Client: My target is chloroplast ribosomal protein L18 from Micromonas: MSASVKTIGRGEQLHHLLVFFSNRAVYAQVLRKVDSHIVAAASTTEKVLRATLTNLGNEDAAASVGRVVAERSIAAGIHVVHFNRPKGKRFHGKLRTLIDNMRDAGLPLK

The starting design is an 86-residue minibinder: SESVTEKKKKRLRKVLEFIFKWAKVEFEEYADEYAENPEAIEEFFEDMVEEMVSQFADDDEEEEEFIKEFIKEMKKEIKKILKRLQ

How does it sit?

Consultant: Every structure and binding change we discuss is computed rather than measured. The binder lays two helices across the target's strands and adjoining loops. On the first helix, F18 and W22 cover the surface around target Y27, I38 and A41, while E26 and E33 pair with target R24, and E29 with target R50. On the second, F44, M48, E51 and M52 surround target F20, and Q55 hydrogen bonds to the backbone of target V19.

Client: Binder V15, in the first helix, rests against target L31. Could V15→N weaken the interaction?

Consultant: Yes, it is predicted to weaken it. Asparagine still reaches L31, but a polar amide probably suits that greasy neighbor less well. The starting design remains the current lead.

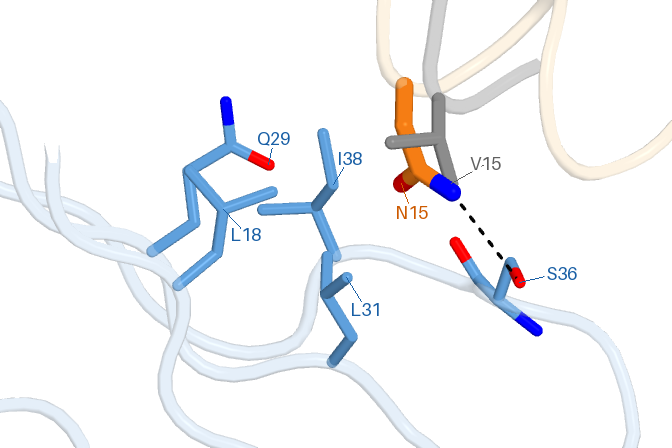
V15→N, with the old side chain gray, the new one orange, and target L18, Q29, L31, S36 and I38 blue. Each close-up shows one of several predicted models, with close polar atoms joined by dashes; the description keeps to bonds found in a majority of the models.

Client: Binder S54, in the second helix, grazes target P86 and K87. How does S54→Y alter the interaction?

Consultant: The predicted interaction is greatly diminished. Tyrosine finds no lasting partner, and binder E51 loses contact with target P86. The ring may be too bulky beside this loop.

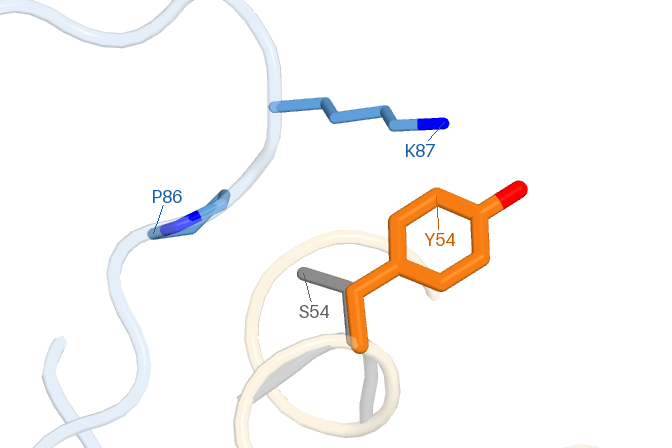
S54→Y beside target P86 and K87.

Client: Binder A23, in the first helix, has no consistent contact with the target. Might the A23→V mutant bind more poorly?

Consultant: No; it is expected to bind better, and it becomes the current lead. Valine makes no consistent contact either, so the contacts don't explain the gain.

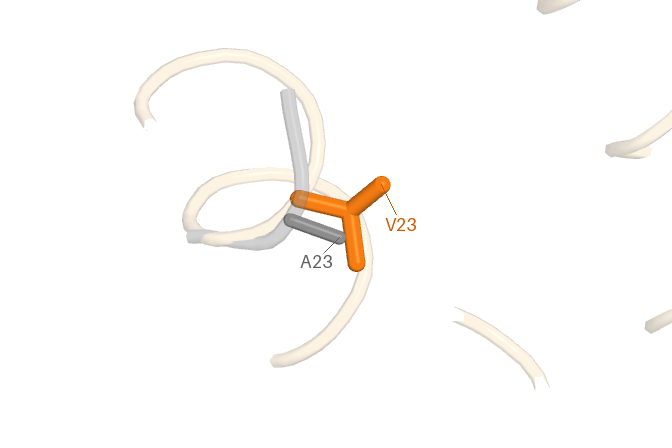
A23→V, with no target residue near enough to show.

Client: Next door, binder W22 lies against target Y27, A28, Q29, A41 and S43. Could W22→M weaken the interaction?

Consultant: Yes, weaker binding is predicted, so tryptophan stays. Of those partners, methionine keeps only Y27. In this design, a slim chain apparently cannot replace the broad ring spanning the strands.

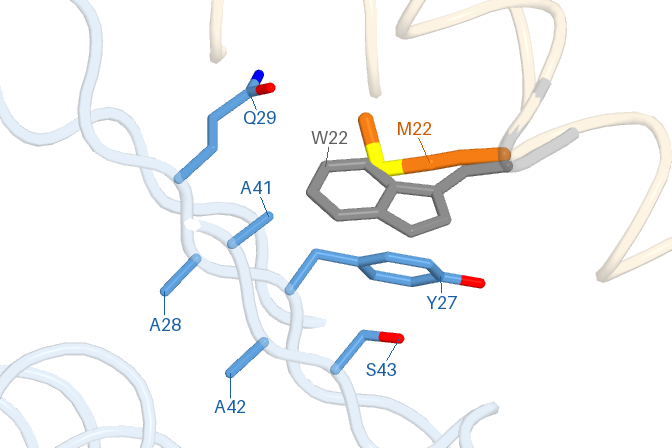
W22→M among target Y27, A28, Q29, A41 and S43.

Client: Binder E51, in the second helix, leans on target F20. Tell me how E51→K alters the interaction.

Consultant: It leaves the modelled interaction about the same, and the swap is not kept. Lysine also leans on F20, suggesting that the side chain's carbon stretch serves here with either charge.

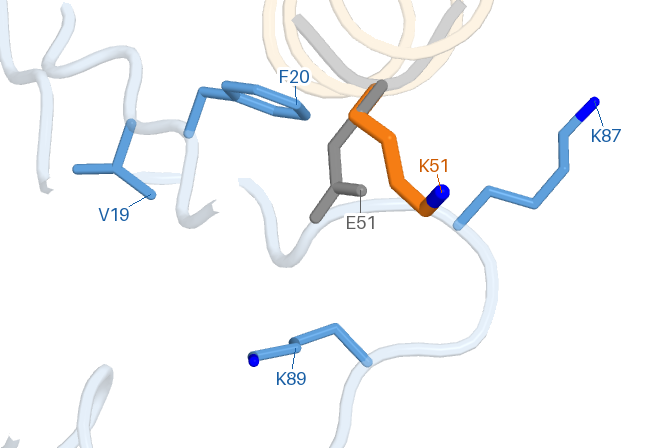
E51→K near target F20, K87 and K89.

Client: Binder E29, in the first helix, forms a salt bridge with target R50, and binder E51 touches target F20. Might a mutant with E29→K and E51→Q bind more poorly?

Consultant: Yes, far poorer binding is expected. The lysine puts a positive charge beside R50, while the glutamine keeps F20, reaches target F21 and R90, and hydrogen bonds to the F21 backbone. Repulsion replacing a salt bridge is a plausible cause, though neither swap is tested alone.

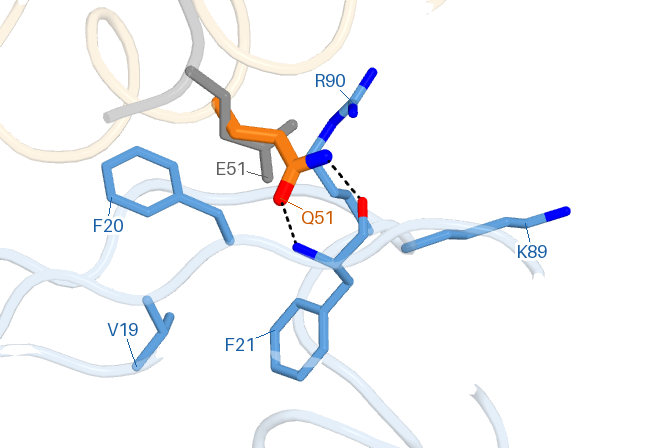
E51→Q near target F20, F21 and R90.

Client: Binder M48, in the second helix, nestles against target F20 and Y27. Could M48→V weaken the interaction?

Consultant: Yes, the predicted loss is large. Valine keeps F20 but loses Y27, probably because it is too short to reach both rings.

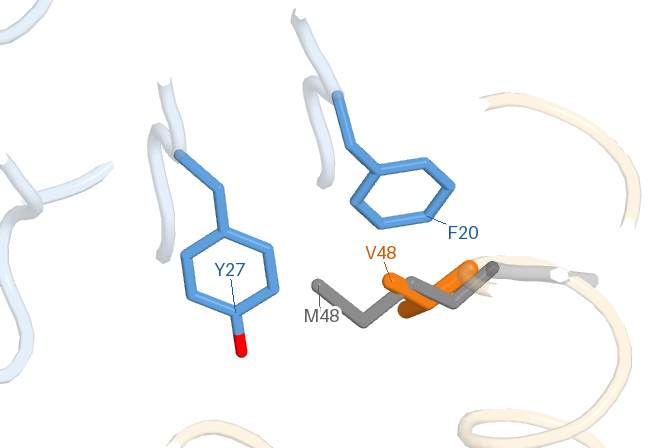
M48→V beside target F20 and Y27.

Client: Take that same methionine against target F20 and Y27. What does M48→R do?

Consultant: The computed interaction is greatly diminished, so methionine stays. Arginine hydrogen bonds to the backbone of target F21, and the binder shifts position. A charged group seems poorly suited to this aromatic patch.

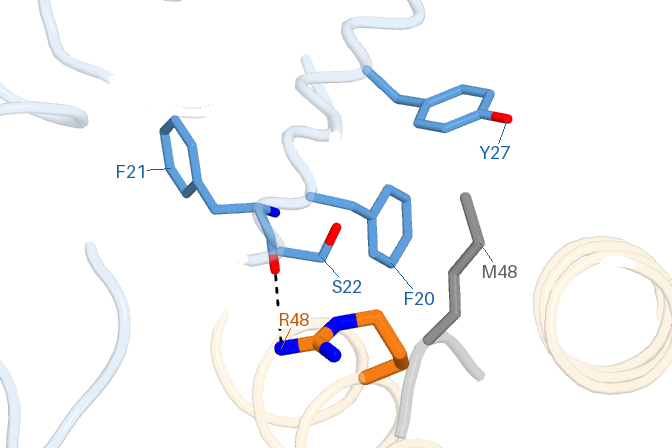
M48→R near target F20, F21, S22 and Y27.

Client: In the current lead's first helix, V15 only brushes target L18, Q29, L31 and S36, while E26 pairs with target R24. Might V15→Y with E26→A bind more poorly?

Consultant: Yes, much poorer binding is expected. The mutant cannot be placed reliably on the target, so its contacts are unknown. Crowding by tyrosine, loss of the salt bridge, or both could be responsible.

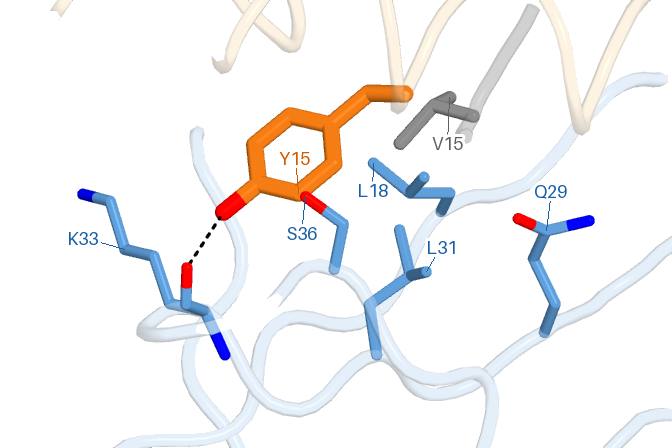
V15→Y with target L18, Q29, L31, K33 and S36.

Client: Binder R11, early in the first helix, touches target D35 and S36, and its backbone hydrogen bonds to S36. Could R11→M weaken the interaction?

Consultant: Unlikely; predicted binding stays similar, and the current lead is unchanged. Methionine preserves those contacts, which suggests they don't need arginine's charge.

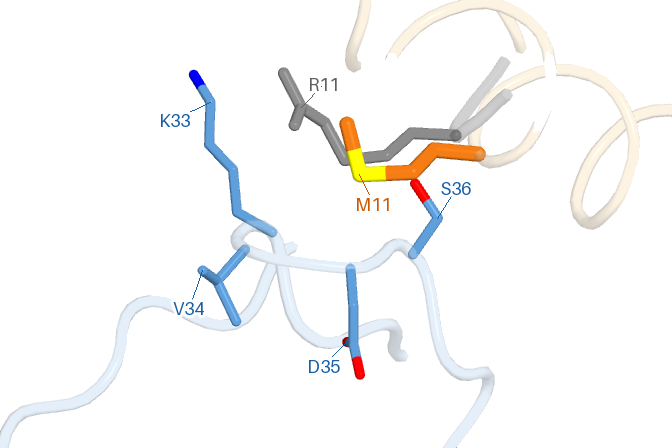
R11→M beside target K33, V34, D35 and S36.

Client: Binder F56, in the second helix, sits against target L18 and L31. How does F56→L alter the interaction?

Consultant: The predicted interaction is enhanced, and the swap joins A23→V in the current lead. Leucine touches the same residues. It may fit more comfortably against the target's leucines, but the contacts alone don't show why.

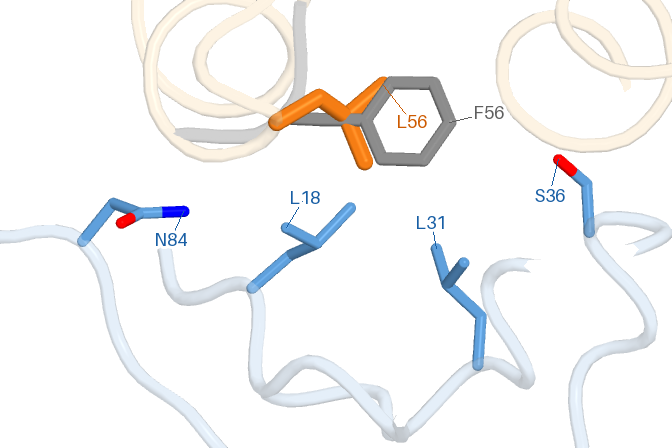
F56→L near target L18 and L31.

Client: Binder E33, in the first helix, pairs with target R24. Binder Q55, in the second, touches target L18 and F83 and hydrogen bonds with target V19 and N84. Might E33→Q with Q55→V bind more poorly?

Consultant: Yes, poorer binding is expected, and neither swap is kept. The new glutamine only skims R24, and valine retains L18 without the hydrogen bonds. Either loss of polar contact could matter.

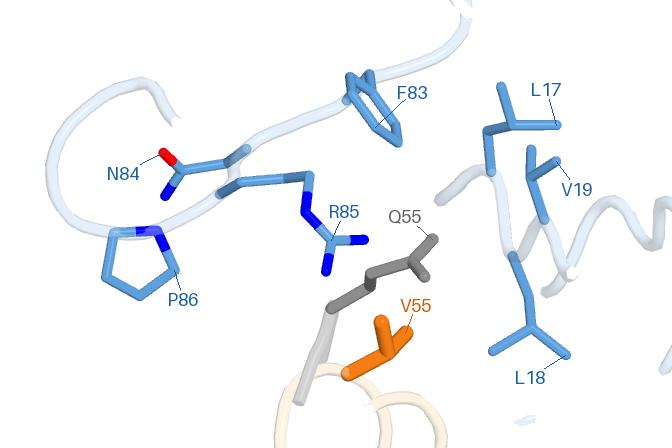
Q55→V near target L18, V19, F83 and N84.

Client: Binder R11 still meets target D35 and S36, while I19, in the same helix, has no lasting target partner. Could R11→Q with I19→T weaken the interaction?

Consultant: Unlikely; the pair is predicted to strengthen it, and both swaps enter the current lead. Glutamine keeps D35, and threonine hydrogen bonds to target Q29. Binder F18 also gains Q29, while binder E26 trades its salt bridge with target R24 for a hydrogen bond to target S22. Giving Q29 a small polar partner may help, but the credit belongs to the swaps together.

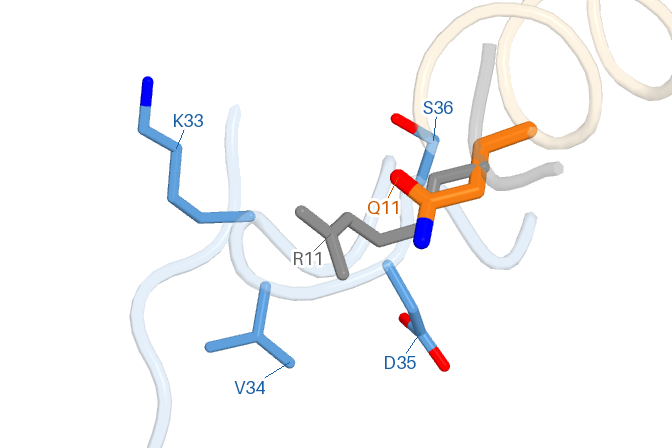
R11→Q beside target V34, D35 and S36.

Client: Binder A40, in the second helix, makes no regular target contact. What does A40→L do to the interaction?

Consultant: It leaves the computed interaction essentially unaltered and is not carried forward. Leucine finds no partner either, presumably because the position lies outside the interface.

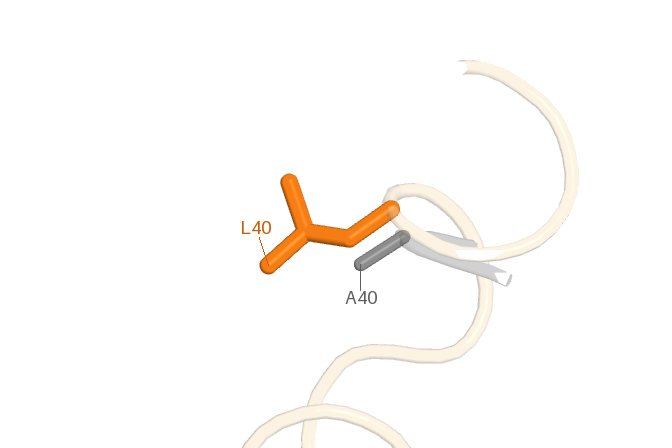
A40→L, with no target residue close enough to show.

Client: Binder K14, in the first helix, now just grazes target I38. Might the K14→R mutant bind more poorly?

Consultant: Yes, it is expected to bind less well than the current lead. Arginine settles against target S36 and I38, but binder Q11, V15 and T19 lose their respective contacts with target D35, L31 and Q29. The local gain may come at the neighbors' expense.

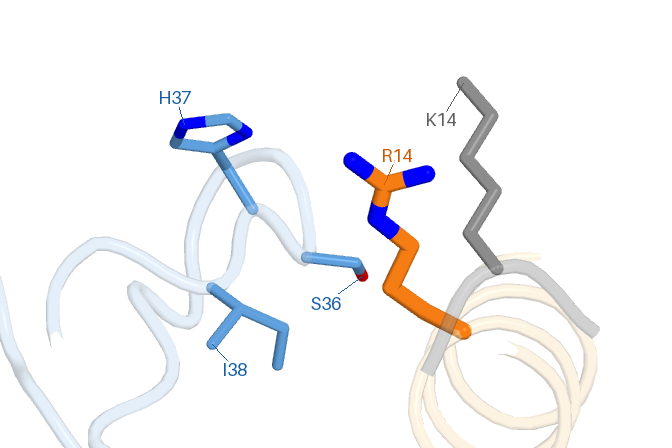
K14→R near target S36, H37 and I38.

Client: Binder W22 now spans target Y27 to Q29 and A41 to S43, hydrogen bonding to S43. Binder Q55 touches target L18, V19 and F83 and bonds to the V19 backbone. Could W22→M with Q55→V weaken the interaction?

Consultant: Unlikely; modelled binding stays similar, though the pair is not adopted. Methionine holds target Y27 and Q29. Valine touches target H16 and L18, and its backbone bonds to target K33. Both swaps appear in earlier mutants predicted to be weaker, so new contacts elsewhere, such as binder T19 against target F20, may compensate here.

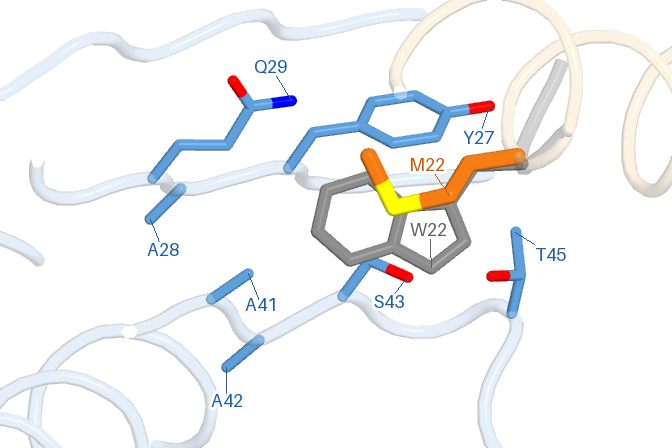
W22→M among target Y27, Q29, A41 and S43.

Client: In the current lead, E51 touches target F20 and also forms a salt bridge with target K89. How does E51→K alter the interaction now?

Consultant: The predicted interaction is greatly diminished, so glutamate stays. Lysine keeps F20 but loses the bridge, and binder T19 loses its bond to target Q29. The earlier design that tolerates this swap has no such bridge to lose, which probably accounts for the difference.

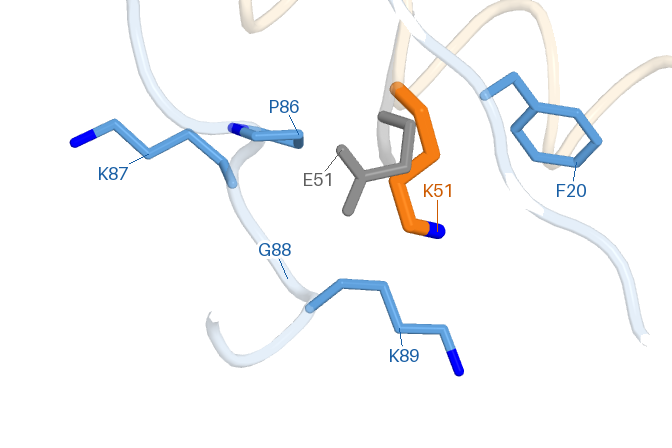
E51→K near target F20, P86 and K89.

Client: Binder Y30, in the first helix, lies against target R24, while binder I81, in the third, has no consistent target contact. Might Y30→N with I81→M bind more poorly?

Consultant: Yes, poorer binding is expected. Asparagine still touches R24 and methionine finds no partner, but binder T19 and E26 lose their hydrogen bonds to the target. The first helix may sit less well, though either swap could be the cause.

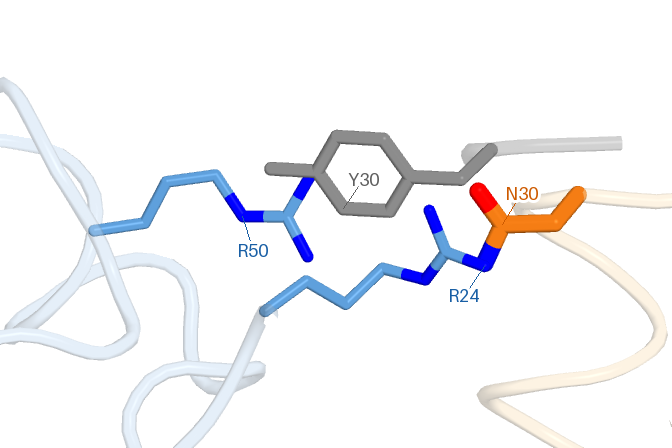
Y30→N near target R24 and R50.

Client: Which design comes out best overall?

Consultant: The current lead, carrying R11→Q, I19→T, A23→V and F56→L: SESVTEKKKKQLRKVLEFTFKWVKVEFEEYADEYAENPEAIEEFFEDMVEEMVSQLADDDEEEEEFIKEFIKEMKKEIKKILKRLQ

It is predicted to bind far better than the start, and its interface is modelled with confidence.

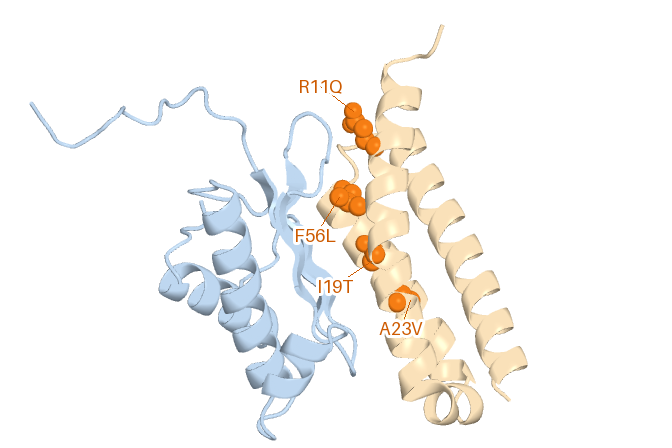
The final complex, with the target pale blue, the binder pale orange and the side chains that differ from the start as orange spheres.

Client: What does this target want from a binder?

Consultant: The predictions favor a hydrophobic center over the target's strands. Binder F44, M48 and M52 gather around target F20, with long, uncharged methionine much preferred to valine or arginine at 48. Leucine does better than phenylalanine at binder 56, against target L18. Aromatic F18 and W22 on the binder cover target Q29 and A41, although methionine at 22 is tolerated in one combination. Small, nonpolar valine suits binder 15, and valine is also favored at 23, for unclear reasons.

Around that center, they favor acidic residues at binder 29 and 51, facing target R50 and K89. The best design also offers hydrogen bonding partners: binder T19, favored together with Q11, for target Q29; binder E26 for target S22 and Y27; and binder Q55 for the target's V19 backbone.

They argue against a bulky ring at binder 54, asparagine at 15, arginine at 14, and positive charges that replace salt bridges to the target's basic residues. A swap that looks harmless in one design can be costly once the contacts around it change.